# Shaping a minibinder against a DUF1844 protein

An exposed isoleucine juts from a helix of the target, a bacterial DUF1844 domain-containing protein, where it meets several side chains of an 81-residue minibinder. All structures and outcomes here are computed predictions, with no experiment behind them.

Target sequence: MEAPEKASQEEPREKKTAASAGLPEISFSAFVISLSTQALMHLGEIANPLSGKVETDIPVAKQLIDIIGVLREKTRGNLDSGEEKLMDDVLFDLRMRYVEAVKKK

Starting binder: GILKLIVKTLAKQYKGLFSKYNGALLLSIVRAMIKKDKKKAKKYKKLEKMLEKIIEKAKKGPKLVKKDMKEFEEELIKALD

Computed backbone of the complex, before any changes:
Amino acid sequence: MEAPEKASQEEPREKKTAASAGLPEISFSAFVISLSTQALMHLGEIANPLSGKVETDIPVAKQLIDIIGVLREKTRGNLDSGEEKLMDDVLFDLRMRYVEAVKKK
Amino acid sequence: GILKLIVKTLAKQYKGLFSKYNGALLLSIVRAMIKKDKKKAKKYKKLEKMLEKIIEKAKKGPKLVKKDMKEFEEELIKALD
């Protein structure tokens, strides 16, 4: 109960069953976009919508990027061309931003 | 880049189910786009103003902004070209 529960909400396992109560279906692309958005928040690129403030946390951003990398490897051979392009584009962009963030001081 | 991809994807998804969180997230992304692309800042500021009005209107009921979000998505696509 010590861990901030909000950091784990971007990967809820229950979203795979979100067809209940009229919620939109989650696609693989939407899942990756959610993770990428969280990474950008921790890279300091966009503000946290709950607080309205930029809340940089570089170690958490790296963890999220690494998770997306694991997903890229585990899904190899099972993605359509649009999903493959998304994964490659997202990883390239996030890794570049991570490198830039680490170079600052 | 990734901000454009994310904002386009989320705007499409959020037309059907707007919430306070979703509106605030879109607004945060548009504001980041304004900071990163000064050549298009005026177009992105128009999008920012549209979202602010949508968020305020949604306080009366999130279902009331469905048409407004469709208009936002259309204007977003024009700005991203």
């Amino acid at each position: 109960m010590e861990a901030p529960e909000k950091a784990s909400q971007e990967e809820p396992r229950e979203k795979k069953t979100a067809a209940s109560a009229g919620l939109p279906e989650i696609s693989f692309s939407a899942f990756v976009i959610s993770l990428s958005t969280q990474a950008l928040m921790h890279l300091g690129e966009i503000a946290n919508p709950l607080s309205g403030k930029v809340e940089t946390d570089i170690p958490v951003a790296k963890q999220l990027i690494d998770i997306i990398g694991v997903l890229r490897e585990k899904t190899r051979g099972n993605l359509d061309s649009g999903e493959e392009k998304l994964m490659d584009d997202v990883l390239f962009d996030l890794r570049m931003r991570y490198v830039e963030a680490v170079k600052k001081k | 880049g990734i901000l454009k991809l994310i904002v386009k994807t989320l705007a499409k998804q959020y037309k059907g189910l707007f919430s306070k969180y979703n509106g605030a997230l879109l607004l945060s992304i548009v504001r980041a786009m304004i900071k990163k692309d000064k050549k298009k800042a005026k177009k992105y500021k128009k999008l920012e103003k549209m979202l602010e009005k949508i968020i305020e209107k949604a306080k009366k009921g999130p279902k009331l902004v469905k048409k407004d979000m469709k208009e936002f998505e259309e204007e977003l696509i024009k700005a991203l070209d």

Each mutant is compared with the parent sequence, the best binder so far, and only an improvement is carried forward. Mutations are always in the binder.

## 1. Position 28

How does alanine in place of Ser28, which rests against target Ala47, affect the favourability of binding?

It is predicted to be about the same. Alanine still meets Ala47, suggesting the hydroxyl is dispensable, though binder Leu5 loses target Leu86.

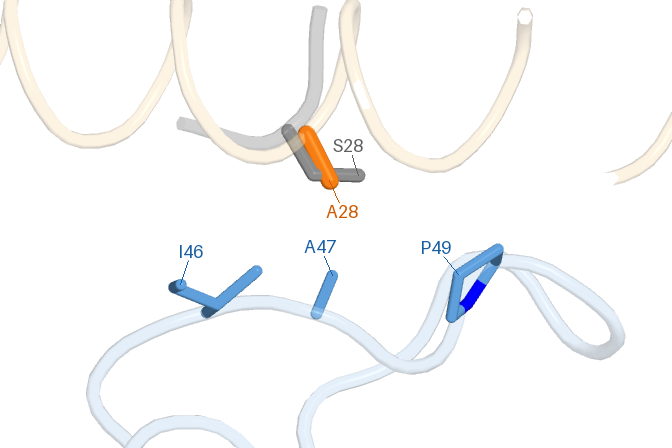
Binder Ser28 (gray) and its alanine replacement (orange) appear with target Ile46, Ala47 and Pro49 (blue). Dashes in these pictures mark polar contacts in a single prediction; the text follows the consensus of the predictions, so the two can differ.

## 2. Positions 5, 10 and 17

Leu5 touches target Ile33 and Leu86, Leu10 target Ile33, and Leu17 target Pro24. Would isoleucine, arginine and glycine in their respective places hurt the binder's grip?

No, predicted binding holds steady. Arg10 hydrogen-bonds to target Thr37, perhaps offsetting fainter contacts at Ile5 and lost packing at Gly17.

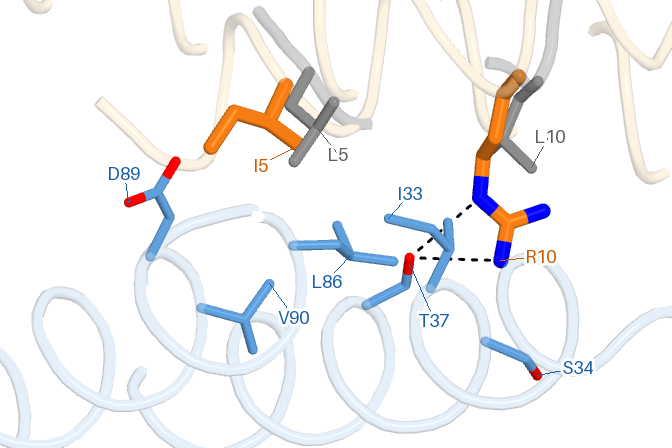
Ile5 and Arg10 replace leucines near target Ile33, Thr37 and Leu86.

## 3. Position 36

Lys36 forms a salt bridge with target Glu45, near the like-charged target Arg97. Does tyrosine in its place push affinity up or down?

Down, in the prediction, and the binder's placement becomes uncertain. Neutral tyrosine cannot keep the salt bridge, a likely cause.

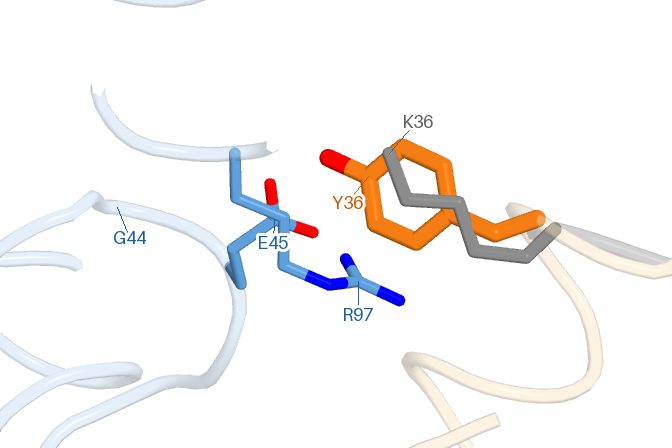
Tyrosine replaces Lys36 near target Glu45 and Arg97.

## 4. Position 2

Ile2 nestles among target Leu40, Val90, Asp93 and Leu94, its backbone hydrogen-bonded to Asp93. How does arginine in its place alter recognition?

Predicted recognition worsens sharply, and no reliable complex emerges. This largely greasy pocket probably resists a long, charged side chain.

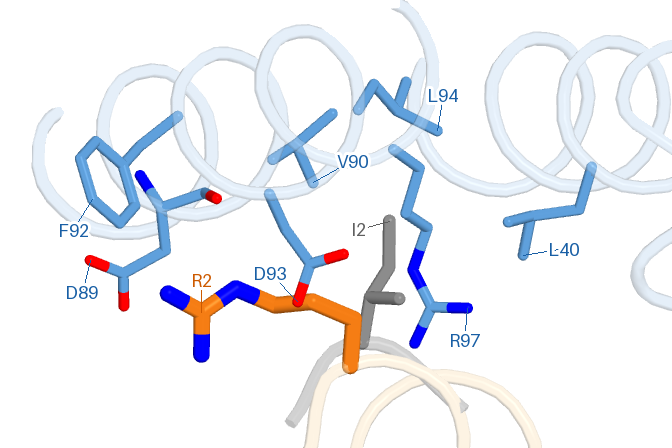
Arginine replaces Ile2, overlaid on the parent's pose, near target Leu40, Val90 and Asp93.

## 5. Position 9

Does histidine in place of Thr9, which leans on target Ile33, impair binding?

No, predicted binding improves, and this mutant becomes the parent sequence. His9 keeps the contact, and binder Ile2 gains target Arg97. The flat ring may cover Ile33 better than threonine does.

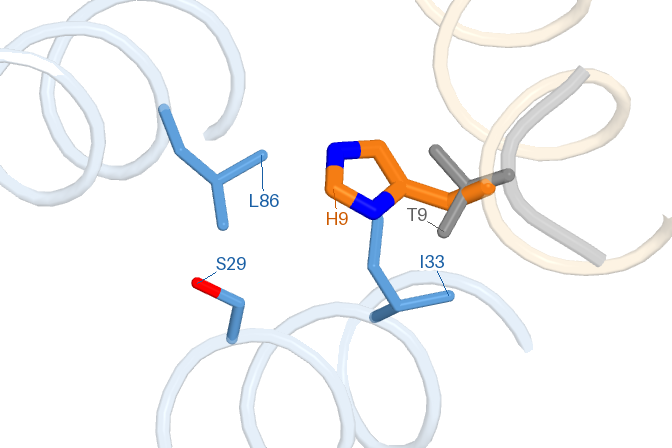
Histidine replaces Thr9 near target Ser29, Ile33 and Leu86.

## 6. Positions 2, 13 and 28

Ile2 fills its pocket, Gln13 touches target Ala30, and Ser28 now hydrogen-bonds to the backbone of target Ala47. What do methionine, tyrosine and histidine in their respective places do to complex formation?

It is predicted to be strongly disfavoured. With no dependable structure, the cause cannot be traced to one mutation.

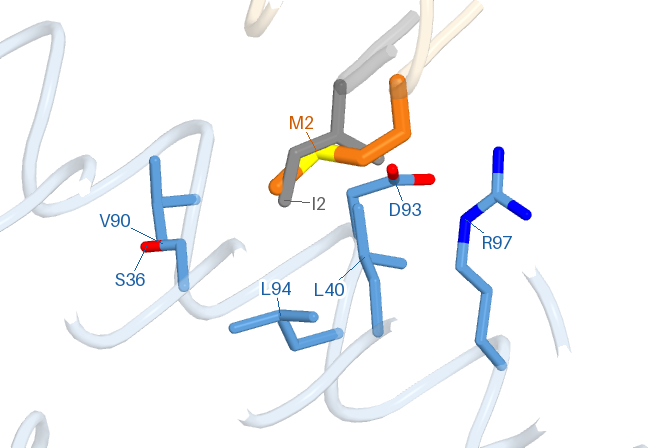
Methionine replaces Ile2 near target Leu40, Val90 and Leu94.

## 7. Position 6

How does glycine in place of Ile6, which lies against target Ile33 and Ser36, affect the favourability of binding?

Computed favourability falls steeply, leaving the binding arrangement unresolved. Glycine removes the hydrophobic side chain and may also loosen the first helix.

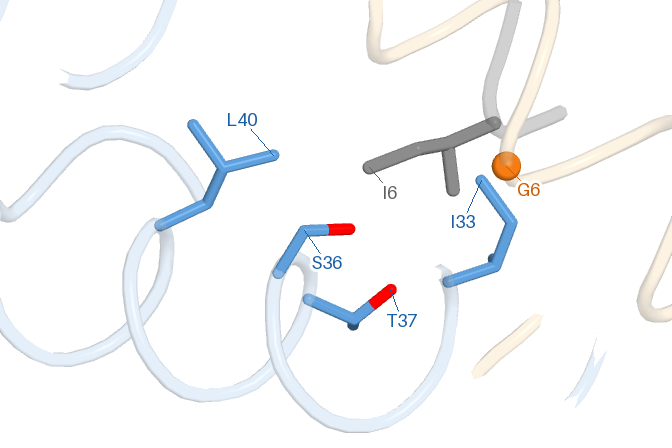
Glycine replaces Ile6 near target Ile33 and Ser36.

## 8. Position 9

Would methionine in place of His9, the partner of target Ile33, hurt the binder's grip?

Yes, it is expected to weaken binding. Methionine reaches target Ser29 as well as Ile33, but a flexible chain may suit this spot less than a ring.

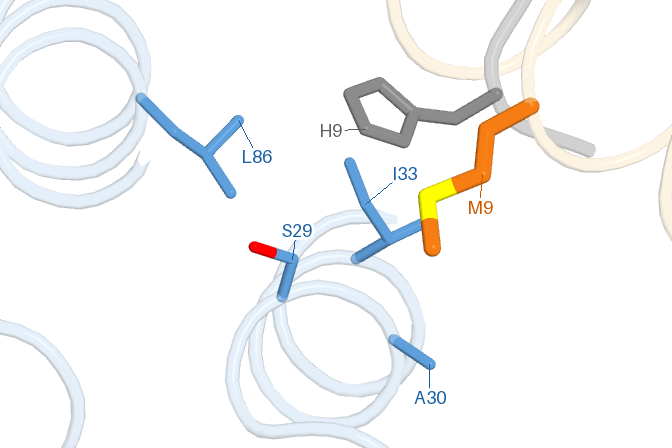
Methionine replaces His9 near target Ser29 and Ile33.

## 9. Position 25

Leu25, on the second helix, sits against target Thr37 and Pro49. Does arginine in its place push affinity up or down?

Down, as modelled. Arginine keeps both contacts, so the cost may lie in partly burying its charge.

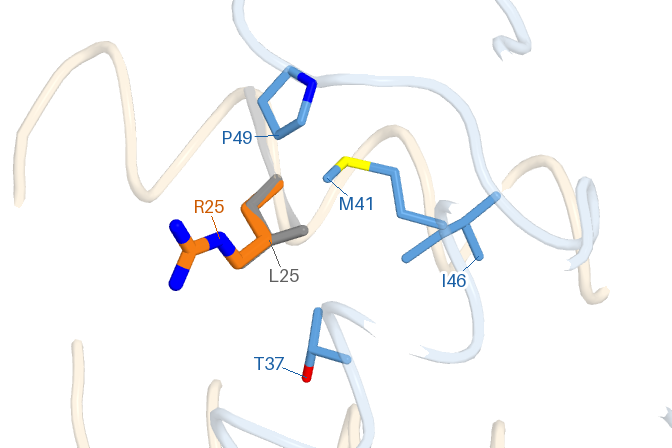
Arginine replaces Leu25 near target Thr37 and Pro49.

## 10. Positions 25, 28 and 32

Leu25 meets target Thr37 and Pro49, Ser28 hydrogen-bonds to target Ala47, and Ala32 grazes target Glu45 and Ile46. How do asparagine, tyrosine and histidine in their respective places alter recognition?

Predicted recognition is much worse, with no trustworthy placement. Lost hydrophobic packing or crowding of the target's loop could each contribute.

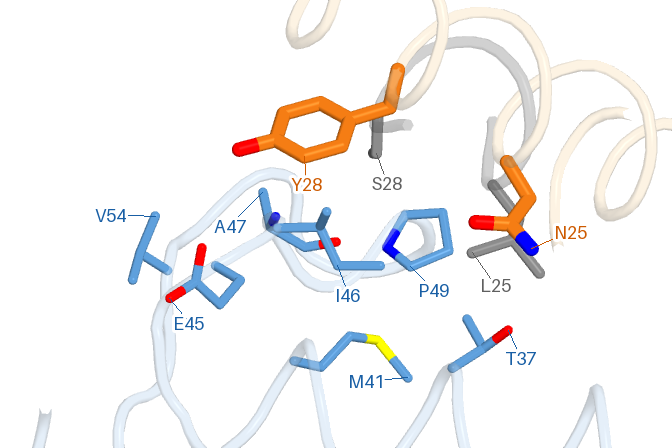
Asparagine replaces Leu25 and tyrosine replaces Ser28 near target Thr37, Ala47 and Pro49.

## 11. Position 25

Does phenylalanine in place of Leu25, beside target Thr37 and Pro49, impair binding?

Yes, predicted binding is badly impaired, and the geometry is uncertain. Hydrophobicity alone seems insufficient, perhaps because the rigid ring cannot fit.

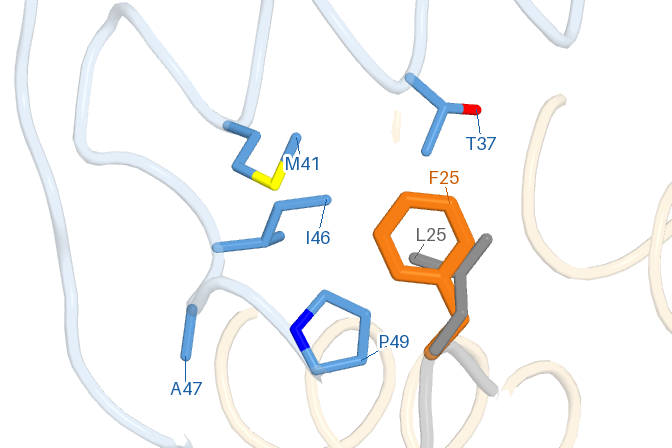
Phenylalanine replaces Leu25 near target Thr37, Met41 and Pro49.

## 12. Position 6

What happens to complex formation with leucine in place of Ile6, which contacts target Ile33 and Ser36?

It is predicted to be disfavoured, although leucine keeps both partners and adds target Leu40. The contacts do not explain this, but branching next to the backbone may fit better.

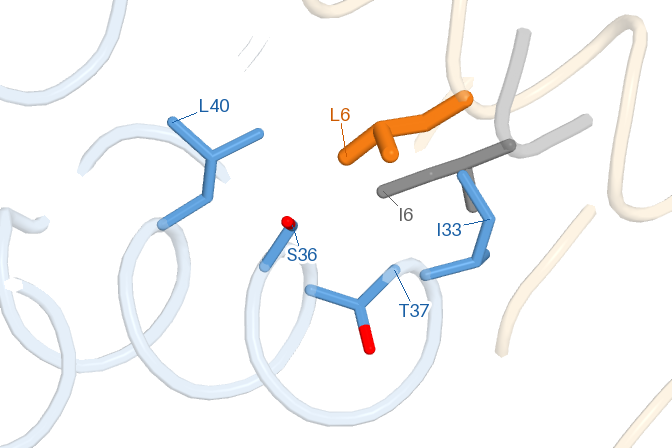
Leucine replaces Ile6 near target Ile33, Ser36 and Leu40.

## 13. Position 5

How does proline in place of Leu5, now against target Leu86 and Asp89, affect the favourability of binding?

It is computed to go down. Proline makes no lasting contact and the binder shifts: His9 gains target Ala30, while Ile2 loses target Arg97 and Ile6 loses target Ser36. Proline probably distorts the helix.

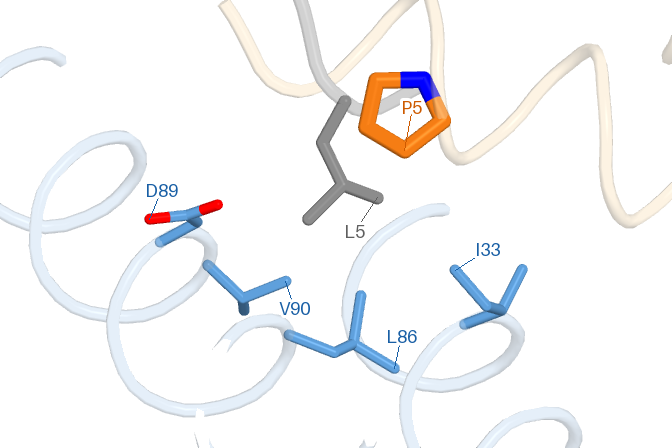
Proline replaces Leu5 near target Leu86 and Asp89.

## 14. Positions 6, 8 and 36

Ile6 touches target Ile33 and Ser36, Lys8 has no regular target partner, and Lys36 pairs with target Glu45. Would valine in place of Ile6 and arginine in place of both lysines hurt the grip?

No, the predicted grip improves, giving a new parent sequence. Val6 keeps only Ile33, and Arg8 stays unengaged. Arg36 bridges target Glu45 and Glu100 and lies against target Arg97 despite their like charges. The added salt bridge may help, but no mutation is tested alone.

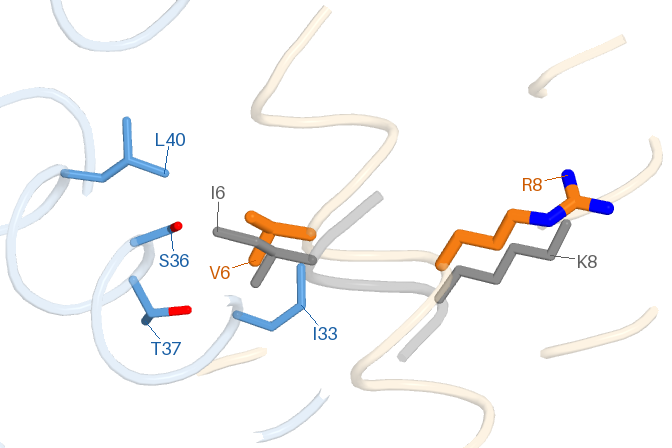
Valine replaces Ile6 and arginine replaces Lys8, shown with target Ile33, Ser36 and Leu40.

## 15. Positions 13, 21 and 36

Gln13 brushes target Pro24 and Ala30, Tyr21 covers target Pro49 and Leu50, and Arg36 bridges the two target glutamates. Do methionine, arginine and lysine in their respective places push affinity up or down?

Far down, by prediction, with no credible arrangement. Losing aromatic packing, arginine's reach or both may be responsible.

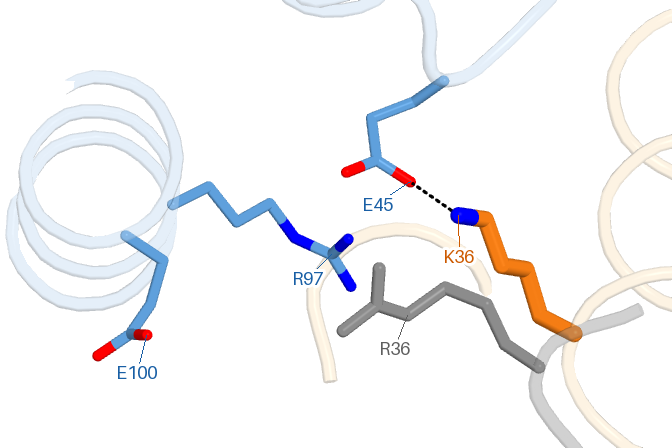
Lysine replaces Arg36 near target Glu45, Arg97 and Glu100.

## 16. Positions 3, 6 and 32

Leu3 touches target Leu40, Val6 meets target Ile33, and Ala32 skims target Glu45 and Ile46. How do tyrosine, arginine and valine in their respective places alter recognition?

Modelled recognition worsens greatly, and the binder cannot be placed reliably. All three side chains grow, so crowding is plausible, as is a penalty for charge beside Ile33.

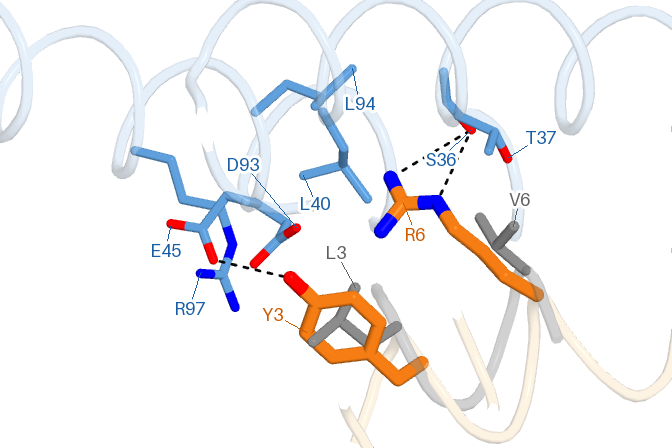
Tyrosine replaces Leu3 and arginine replaces Val6 near target Ser36, Leu40 and Arg97.

## 17. Positions 2, 24 and 29

Ile2 occupies its pocket, Ala24 touches target Pro49, and Ile29 meets target Ile46. Do valine, phenylalanine and alanine in their respective places impair binding?

Yes, predicted binding suffers severely. Val2 keeps the backbone hydrogen bond but trades target Val90 for Leu94, Phe24 retains Pro49, and Ala29 hardly reaches Ile46. Binder Leu5 and Val6 lose target Leu86 and Ile33 respectively, suggesting looser packing along both helices.

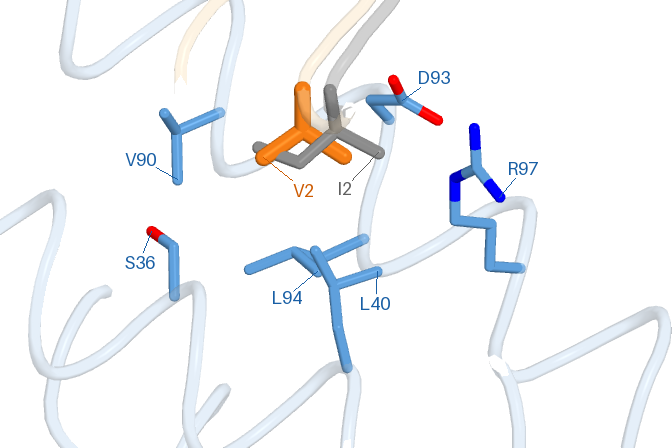
Valine replaces Ile2 near target Leu40, Val90 and Leu94.

## 18. Position 10

What happens to complex formation with tyrosine in place of Leu10, which rests on target Ile33?

It is predicted to be favoured, and this mutant becomes the parent sequence. Tyrosine keeps Ile33 while touching and hydrogen-bonding to target Thr37, a double role that probably helps. Binder Val6 gains target Leu40 and His9 gains target Ala30, though Ser28 loses its hydrogen bond.

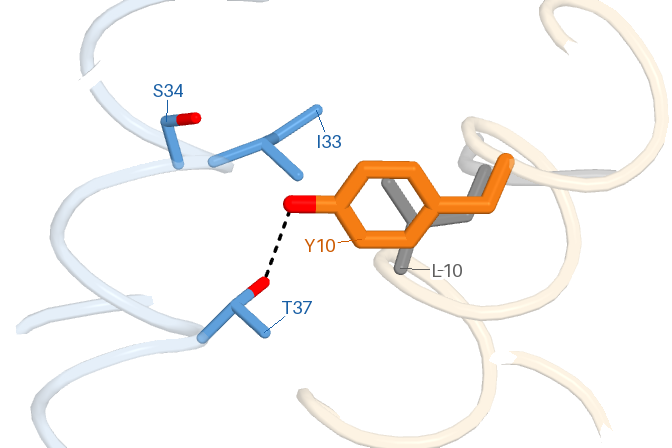
Tyrosine replaces Leu10 near target Ile33, Ser34 and Thr37.

## 19. Positions 5, 16 and 28

Leu5 touches target Leu86, Gly16 has no stable target contact, and Ser28 meets target Ala47. How do isoleucine, alanine and asparagine in their respective places affect the favourability of binding?

It is predicted to go up, and all three are kept. Ile5 adds target Ile33, Asn28 hydrogen-bonds to the backbone of Ala47, and Ala16, still without a partner, may steady the helix. Their separate contributions are unknown.

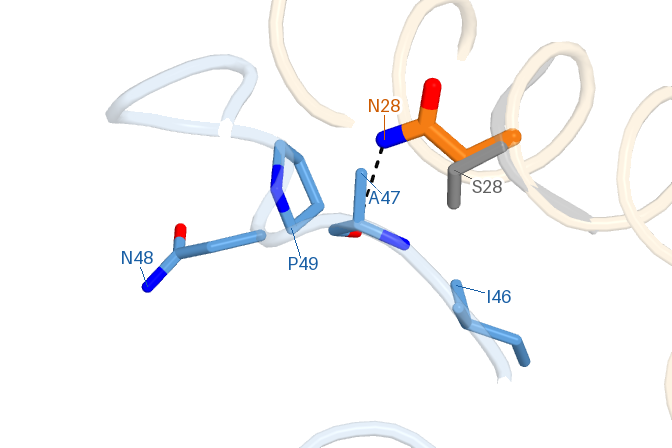
Asparagine replaces Ser28 near target Ile46, Ala47 and Pro49.

## What does this target want from a binder?

Mutant 19 is the best design overall, with a confidently modelled interface and far better predicted binding than the start.

Final binder: GILKIVVRHYAKQYKALFSKYNGALLLNIVRAMIKRDKKKAKKYKKLEKMLEKIIEKAKKGPKLVKKDMKEFEEELIKALD

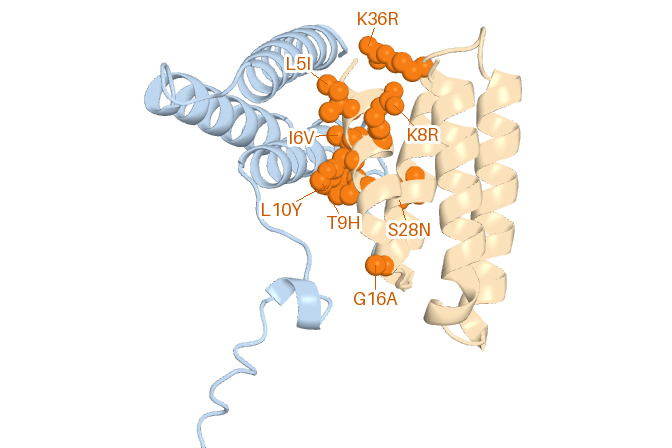
The final complex shows the target in pale blue and the binder in pale orange, with side chains changed from the start as orange spheres.

On the binder's first helix, the predictions favour branched hydrophobic side chains: Ile2 in the pocket around target Leu40 and Val90, with Ile5 and Val6 against target Ile33. Rings with polar groups, His9 and Tyr10, complete the packing around Ile33, and the tyrosine also bonds to target Thr37.

On the second helix, they favour Tyr21, Ala24, Leu25 and Ile29 along the target loop from Ile46 to Leu50, a modest side chain such as Asn28 beside its backbone, and a positive Arg36 facing target Glu45 and Glu100. Several of these preferences rest only on combined mutations.

The predictions argue against arginine at binder positions 2 and 25, phenylalanine at 25, tyrosine at 36, methionine at 9, proline at 5, and glycine or leucine at 6. Shape and chemistry appear to matter more than simply reaching additional target residues.